The target is a DUF7344 domain-containing protein from Natronorubrum, possibly represented here by a single domain.

Target sequence: MGGTRITVDTIFELCRSRHRRLVLAKLSNRSRPMTVDELTAVLVEHERTQPSHSSSANESDRVALSLHHVHLPKLAAHDLIEYDRTDGYLEPTATFDRHESKITAVIDATESTFDTPRDCQ

Starting minibinder sequence: PRERRALRLIRRFFRRALRRGEVLSSGNLAFFREFEMRQLERSGNEEELREVRRMSPEEFAARILAE

Co-folded model of the target and the binder:
């Protein structure tokens, strides 16, 4: 099993975005390959379940653009995915497999900590 | 249970990284400190919460190394 080593600091940075956490979690629960259209649907559905959600006619387009231009390039730059922007396909790399348990632990801790309403805020 | 296990793993990851001389951003140190403070608050550990709240991010990192 090969793959590039990534730092703990990088894992925390990548997991700061809710959308990136959902992408990473989906990769760990899936055989492959995965599409941007599928991820867009997952992210849009997740946003609709949020208490602060406000519907928008262009929501799917906005989410897809952020995946193509921000989130997937950032994950690919750290060698966690191979991303075919032309065909809209992606799959996890050996680097993802090497760090999966750390990634999952950070996702779990972040969501456990910040899923609880802040009574004093 | 699951939250407590995740906390133990993350603390171990951070301690190992710091021992290797890995540079941690001040933003991620602040985030980890906030994570710890919320867990202490939930457990009712008010003395430790006050101690951690007073720490700078650098002092918090030094505490993790001393564990």

Every structure and every change in binding below comes from a computational model's assessment of predicted interfaces, not from measurement.

Round 1 applies E22S+R42T to the binder, and the variant is expected to be a weaker binder than the starting design. E22 lies in the loop between the binder's first two helices, and R42 lies in helix 2. Both long, charged side chains give way to short ones bearing a hydroxyl group. Neither design has a reliable placement on the target, so contacts cannot explain the difference. The starting design remains the template, the best design so far and the one on which the next substitutions are made.

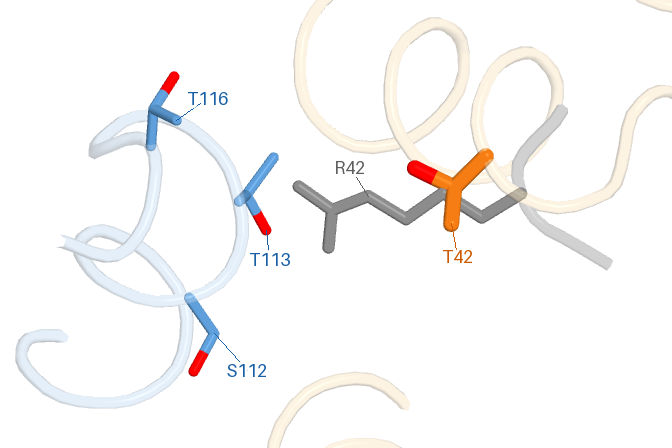
R42T near target S112, T113 and T116, with the old side chain in gray, the new one in orange and target residues in blue. In every panel, a dashed line is a polar contact in that particular model; the text follows the consensus of the predictions, so the two can differ.

In round 2, F13L+R42G leaves predicted binding about the same. Position 13, in helix 1, stays hydrophobic but gives up its aromatic ring, while position 42 loses its side chain altogether. The binder still has no dependable pose, and a tie under these conditions does not show that either residue is dispensable. The template is unchanged.

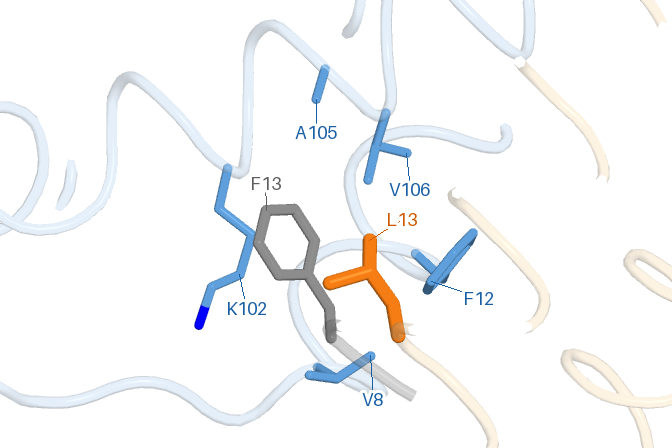
F13L shown with target V8, F12, K102, A105 and V106.

Round 3 tests N28Y, which is predicted to impair binding. A compact amide in helix 2, able both to donate and to accept hydrogen bonds, becomes a bulky aromatic ring. The loss belongs to this one substitution, but with the docking uncertain before and after, its structural cause is unknown. N28 stays.

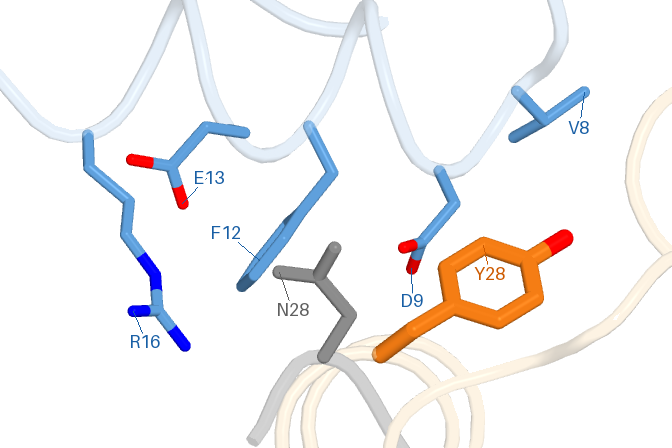
N28Y shown with target V8, D9, F12, E13 and R16.

G27D, in round 4, scores level with the template. It adds a negative charge to helix 2 and restricts the backbone freedom that glycine allows. No trustworthy interface emerges, and the substitution is set aside.

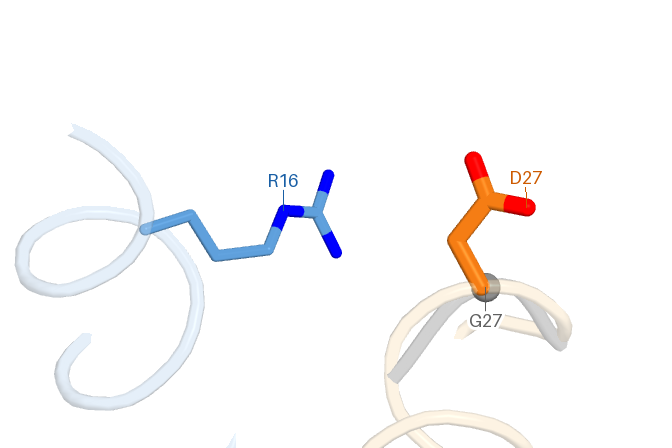
G27D shown with target R16.

Round 5 brings R38D, with no clear change in predicted binding. This reverses a charge farther along helix 2 and shortens the side chain. Even so large a chemical change leaves the binder's position unresolved, and the template keeps R38.

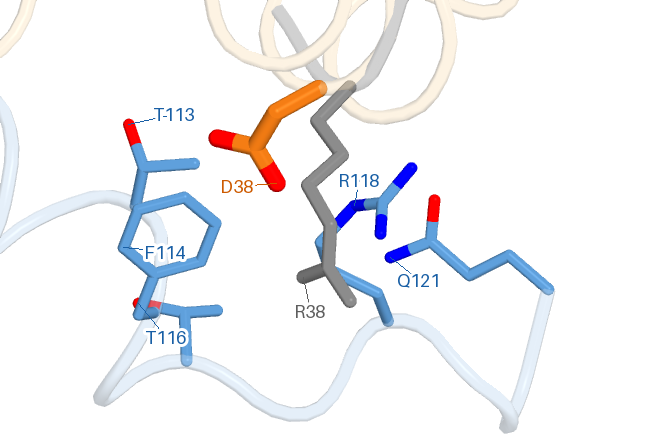
R38D shown with target T113, F114, T116, R118 and Q121.

With R42H in round 6, the binder is expected to be about as strong as before. Histidine is shorter than arginine and mostly uncharged at neutral pH. Like threonine and glycine at this helix 2 position, it comes without a credible pose, and it is not adopted.

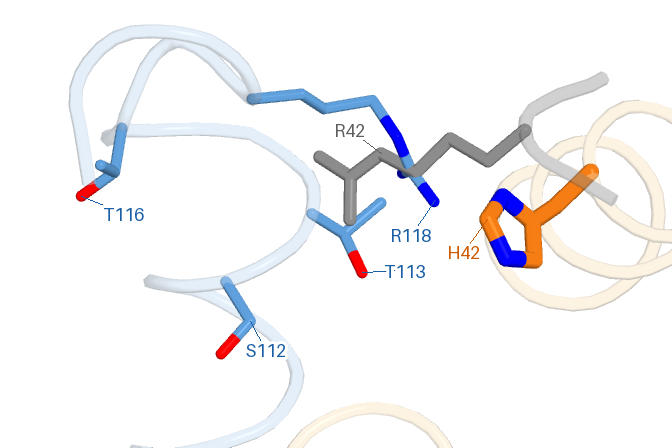
R42H shown with target S112, T113, T116 and R118.

Round 7 introduces R20W, and predicted binding is essentially unchanged. A flexible, positive side chain at the end of helix 1 becomes a large aromatic one. Tryptophan can bury a great deal of surface, but there is no settled interface here in which to judge its fit. R20 is retained.

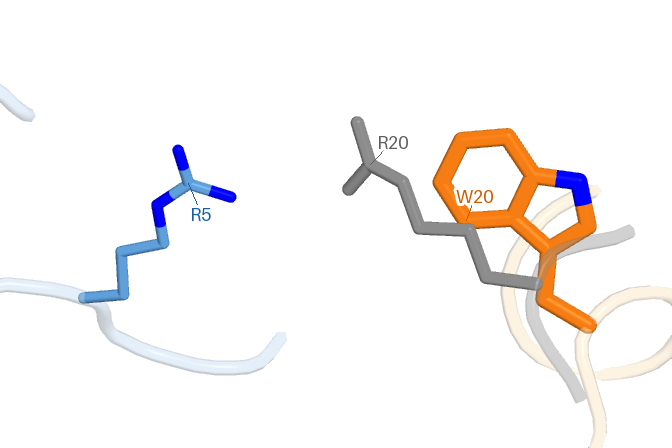
R20W shown with target R5.

In round 8, L9Y+E22P gives a predicted loss. Tyrosine puts a larger, partly polar side chain on helix 1, while proline stiffens the loop and removes both a charge and a backbone NH. The placement remains uncertain, and the two effects cannot be separated. Neither substitution is kept.

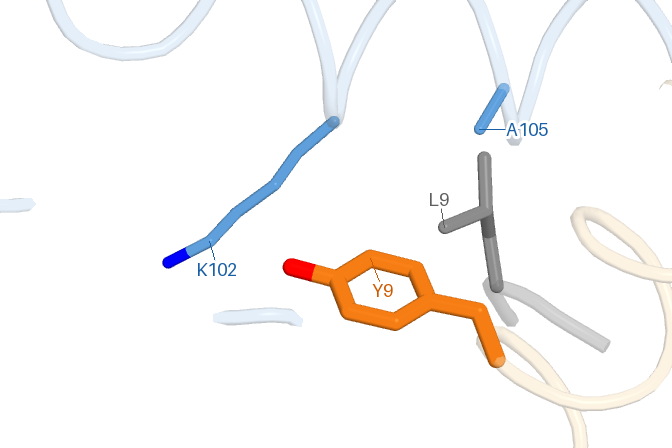
L9Y shown with target K102 and A105.

Round 9 combines E22T+F31E and scores below the template. The loop loses an acid, and helix 2 exchanges a hydrophobic ring for one. Again there are no reliable contacts to compare. Each variant that replaces binder E22 has now scored lower, but each carries a second substitution, so this only hints that the glutamate matters. The starting design is still the template.

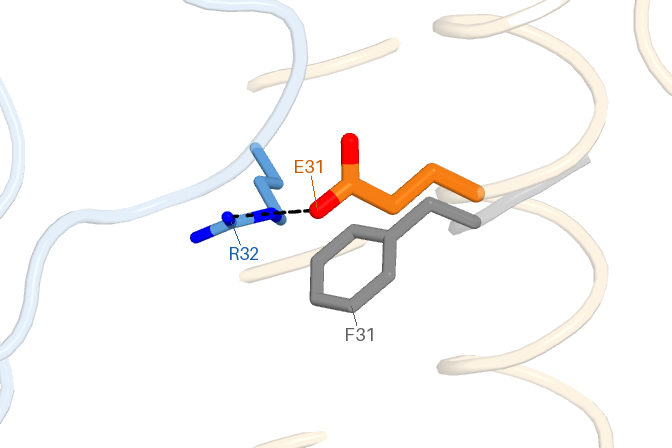
F31E shown with target R32, with the old binder laid onto the new pose.

Round 10 makes the substitution I10V, which is predicted to improve binding. For the first time the binder has a confident pose. V10, in helix 1, rests against target F12, A105, V106 and A109, a hydrophobic patch formed by two target helices. Valine keeps the branched, nonpolar character of isoleucine with one carbon fewer. The smaller side chain may let the helix seat more closely, though this is an inference, since there is no dependable earlier pose for comparison. I10V enters the template.

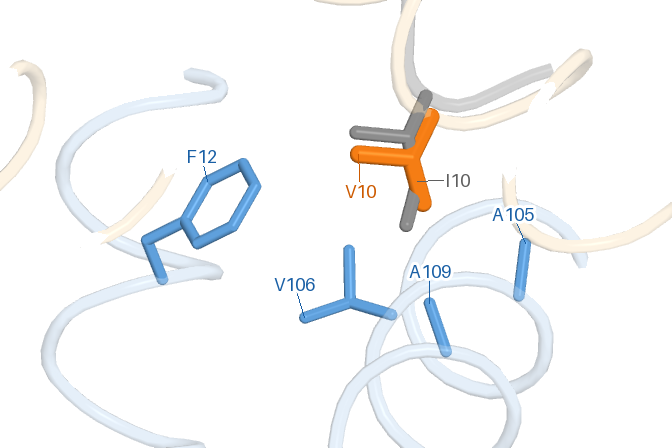
I10V shown with target F12, A105, V106 and A109.

S25R, in round 11, yields a predicted gain. In the binder's loop, S25 hydrogen bonds to target D9 through both its backbone and its side chain. R25 keeps the backbone interaction, forms salt bridges with target D9 and E13, lies against both residues and hydrogen bonds to the backbone of D9. These acids are one helical turn apart, and a long, positive side chain can reach both, which probably accounts for the gain.

Some packing disappears elsewhere: binder V10 with target A105, binder N28 with target D9, and binder F35 with target F12. The balance is still favorable, and the template now carries I10V+S25R.

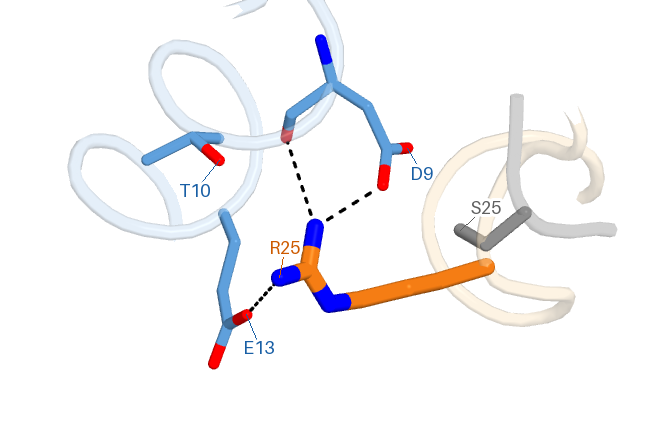
S25R shown with target D9, T10 and E13.

Round 12 tries R2Y+A6Y, and the result is expected to be a much weaker binder. In the template, R2 near the start of helix 1 forms a salt bridge with target D108, and A6 sits against target D108 and A109. The variant no longer docks with any confidence. Tyrosine at position 2 cannot replace the charge pairing, and tyrosine at position 6 may be too large for a space occupied by a methyl group. Either or both could be responsible, and the template keeps R2 and A6.

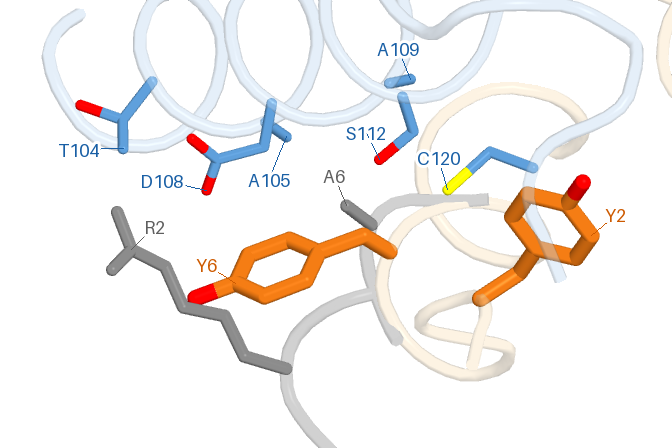
R2Y+A6Y shown with target residues including A105, D108, A109 and S112.

In round 13, N28E produces a large predicted loss. Binder N28 hydrogen bonds to the backbone and side chain of target D9 and to target R16, and it also touches target F12. With glutamate, the pose becomes unreliable. Glutamate is longer, cannot donate hydrogen bonds when charged, and would bring a negative charge close to target D9 and E13. Together with the earlier N28Y result, this suggests that the site favors the small size and the hydrogen bonding pattern of asparagine. N28 is retained.

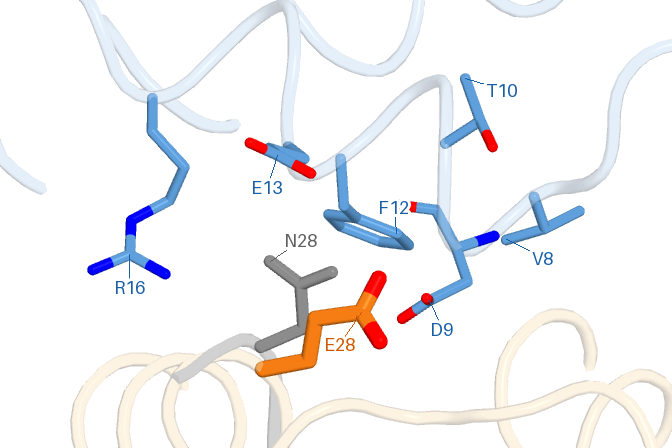
N28E shown with target residues including D9, F12, E13 and R16, with the variant laid onto the earlier design's pose.

Round 14 pairs L9E+L24F and scores far above the template. In helix 1, E9 lies against target A105 just as L9 does, so the contacts reveal little about that substitution. In the loop, L24 packs only against target D9, whereas F24 also reaches V8 and F12. A broad aromatic ring suits these nonpolar neighbors and is a plausible source of the gain, but no variant separates it from L9E.

The surrounding interface adjusts as well. Binder V10 regains target A105 and loses A109, binder F13 meets target V106, and binder E22 gains a hydrogen bond to the backbone of target V8. Binder R25 gives up its packing against target D9 and its hydrogen bond to that residue's backbone. Both substitutions are carried forward, making the template L9E+I10V+L24F+S25R.

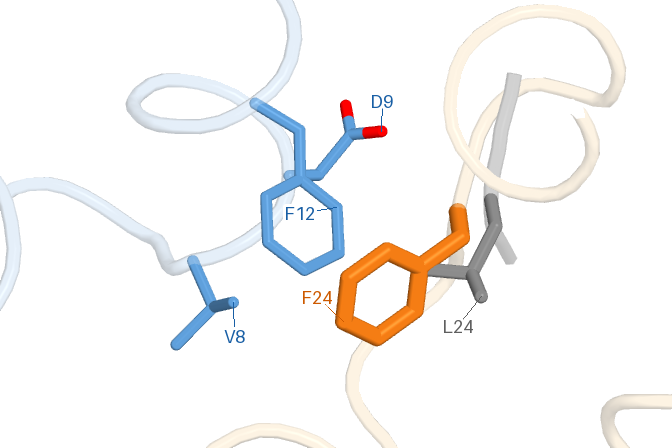
L24F shown with target V8, D9 and F12.

E3R, in round 15, makes no appreciable difference to predicted binding. Near the start of helix 1, E3 touches target S112, while R3 touches target A109 instead. Neither forms a salt bridge, so the charge reversal seems merely to trade one peripheral contact for another. The template keeps E3.

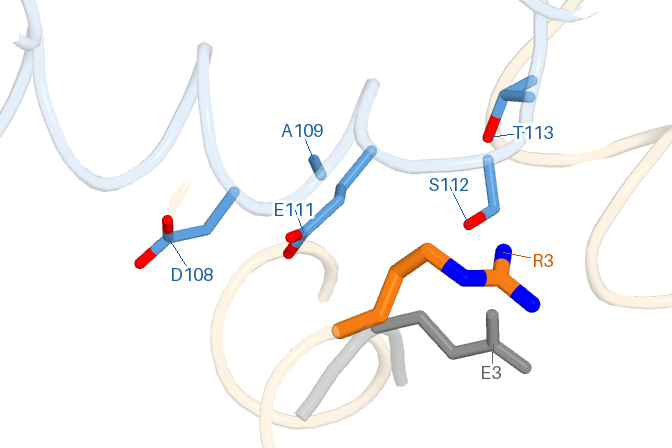
E3R shown with target residues including D108, A109 and S112.

Round 16 applies F24Y+N28R, which is predicted to impair binding severely. In the template, F24 covers target V8, D9 and F12. N28 hydrogen bonds to target D9, E13 and R16 and rests against F12 and E13. The variant has no well-defined pose. Tyrosine adds a hydroxyl to a ring in largely nonpolar surroundings, while arginine is much longer than asparagine and would place a positive charge near target R16. The result fits the earlier losses at position 28, but it does not isolate either substitution. Neither is kept.

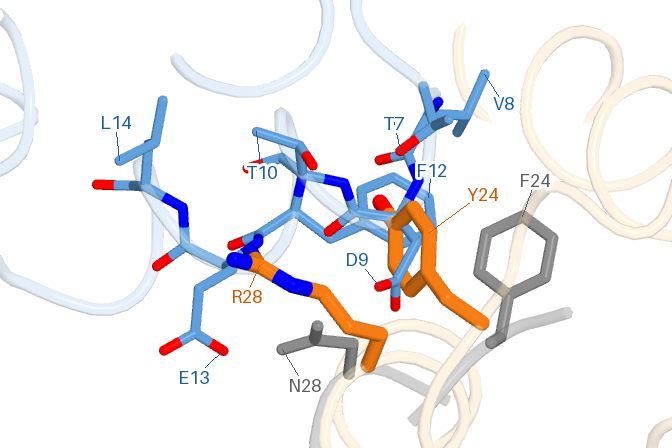
F24Y+N28R shown with target residues including V8, D9, F12 and E13, with the variant laid onto the earlier design's pose.

In round 17, V23T scores about the same as the template. Threonine has nearly the shape of valine, with a hydroxyl in place of one methyl group. Both residues only graze target D9 from the loop, which probably explains why the added polarity matters so little. V23 stays.

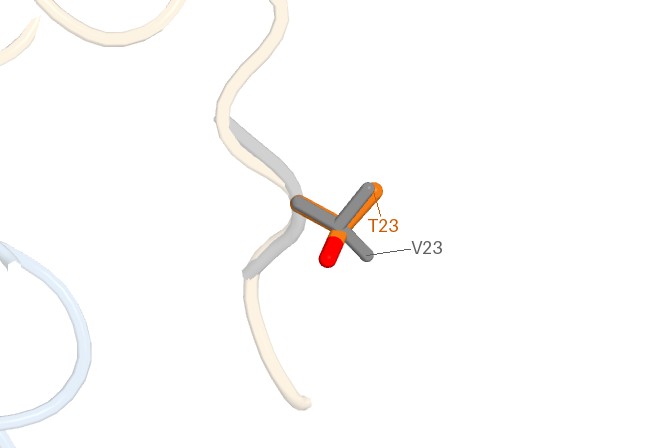
V23T, with no target residue close enough to be drawn.

The best design overall is the round 14 template, L9E+I10V+L24F+S25R. It has a confident predicted interface and is expected to be a far stronger binder than the starting design.

Final sequence: PRERRALREVRRFFRRALRRGEVFRSGNLAFFREFEMRQLERSGNEEELREVRRMSPEEFAARILAE

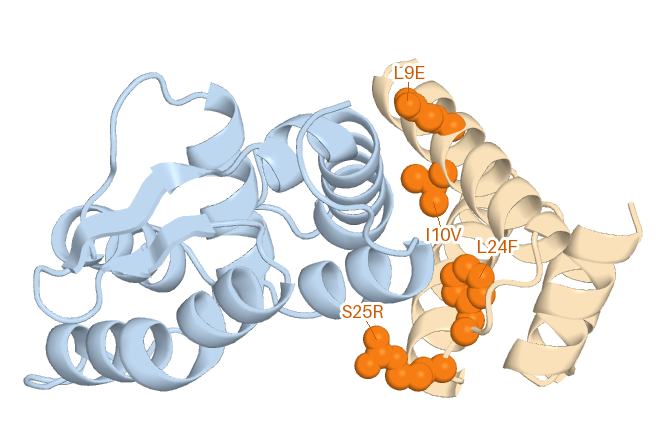
The whole final complex, with the target in pale blue, the binder in pale orange and the side chains that differ from the start as orange spheres.

The predictions favor a binder that covers the target's hydrophobic surface around V8, F12, A105 and V106. Valine is preferred to isoleucine at binder position 10, and phenylalanine at 24 is supported in combination with glutamate at 9. Binder F13, F14, F31 and F32 complete this cover, and F35 extends it over target A109, T110 and T113, although the individual contributions of these rings are not established.

Beside that surface, the predictions favor precise polar partners. Arginine at binder position 25 complements the acidic patch at target D9 and E13, asparagine at 28 links target D9, E13 and R16, and glutamate at 22 hydrogen bonds to the target backbone at V8 and D9. At the start of helix 1, the favored arrangement has arginine at 2 paired with target D108 and a small alanine at 6. Positions 3 and 23 tolerate the alternatives tried. The changes to avoid, by these predictions, are tyrosine or glutamate at 28, tyrosines at 2 and 6 together, and tyrosine at 24 combined with arginine at 28.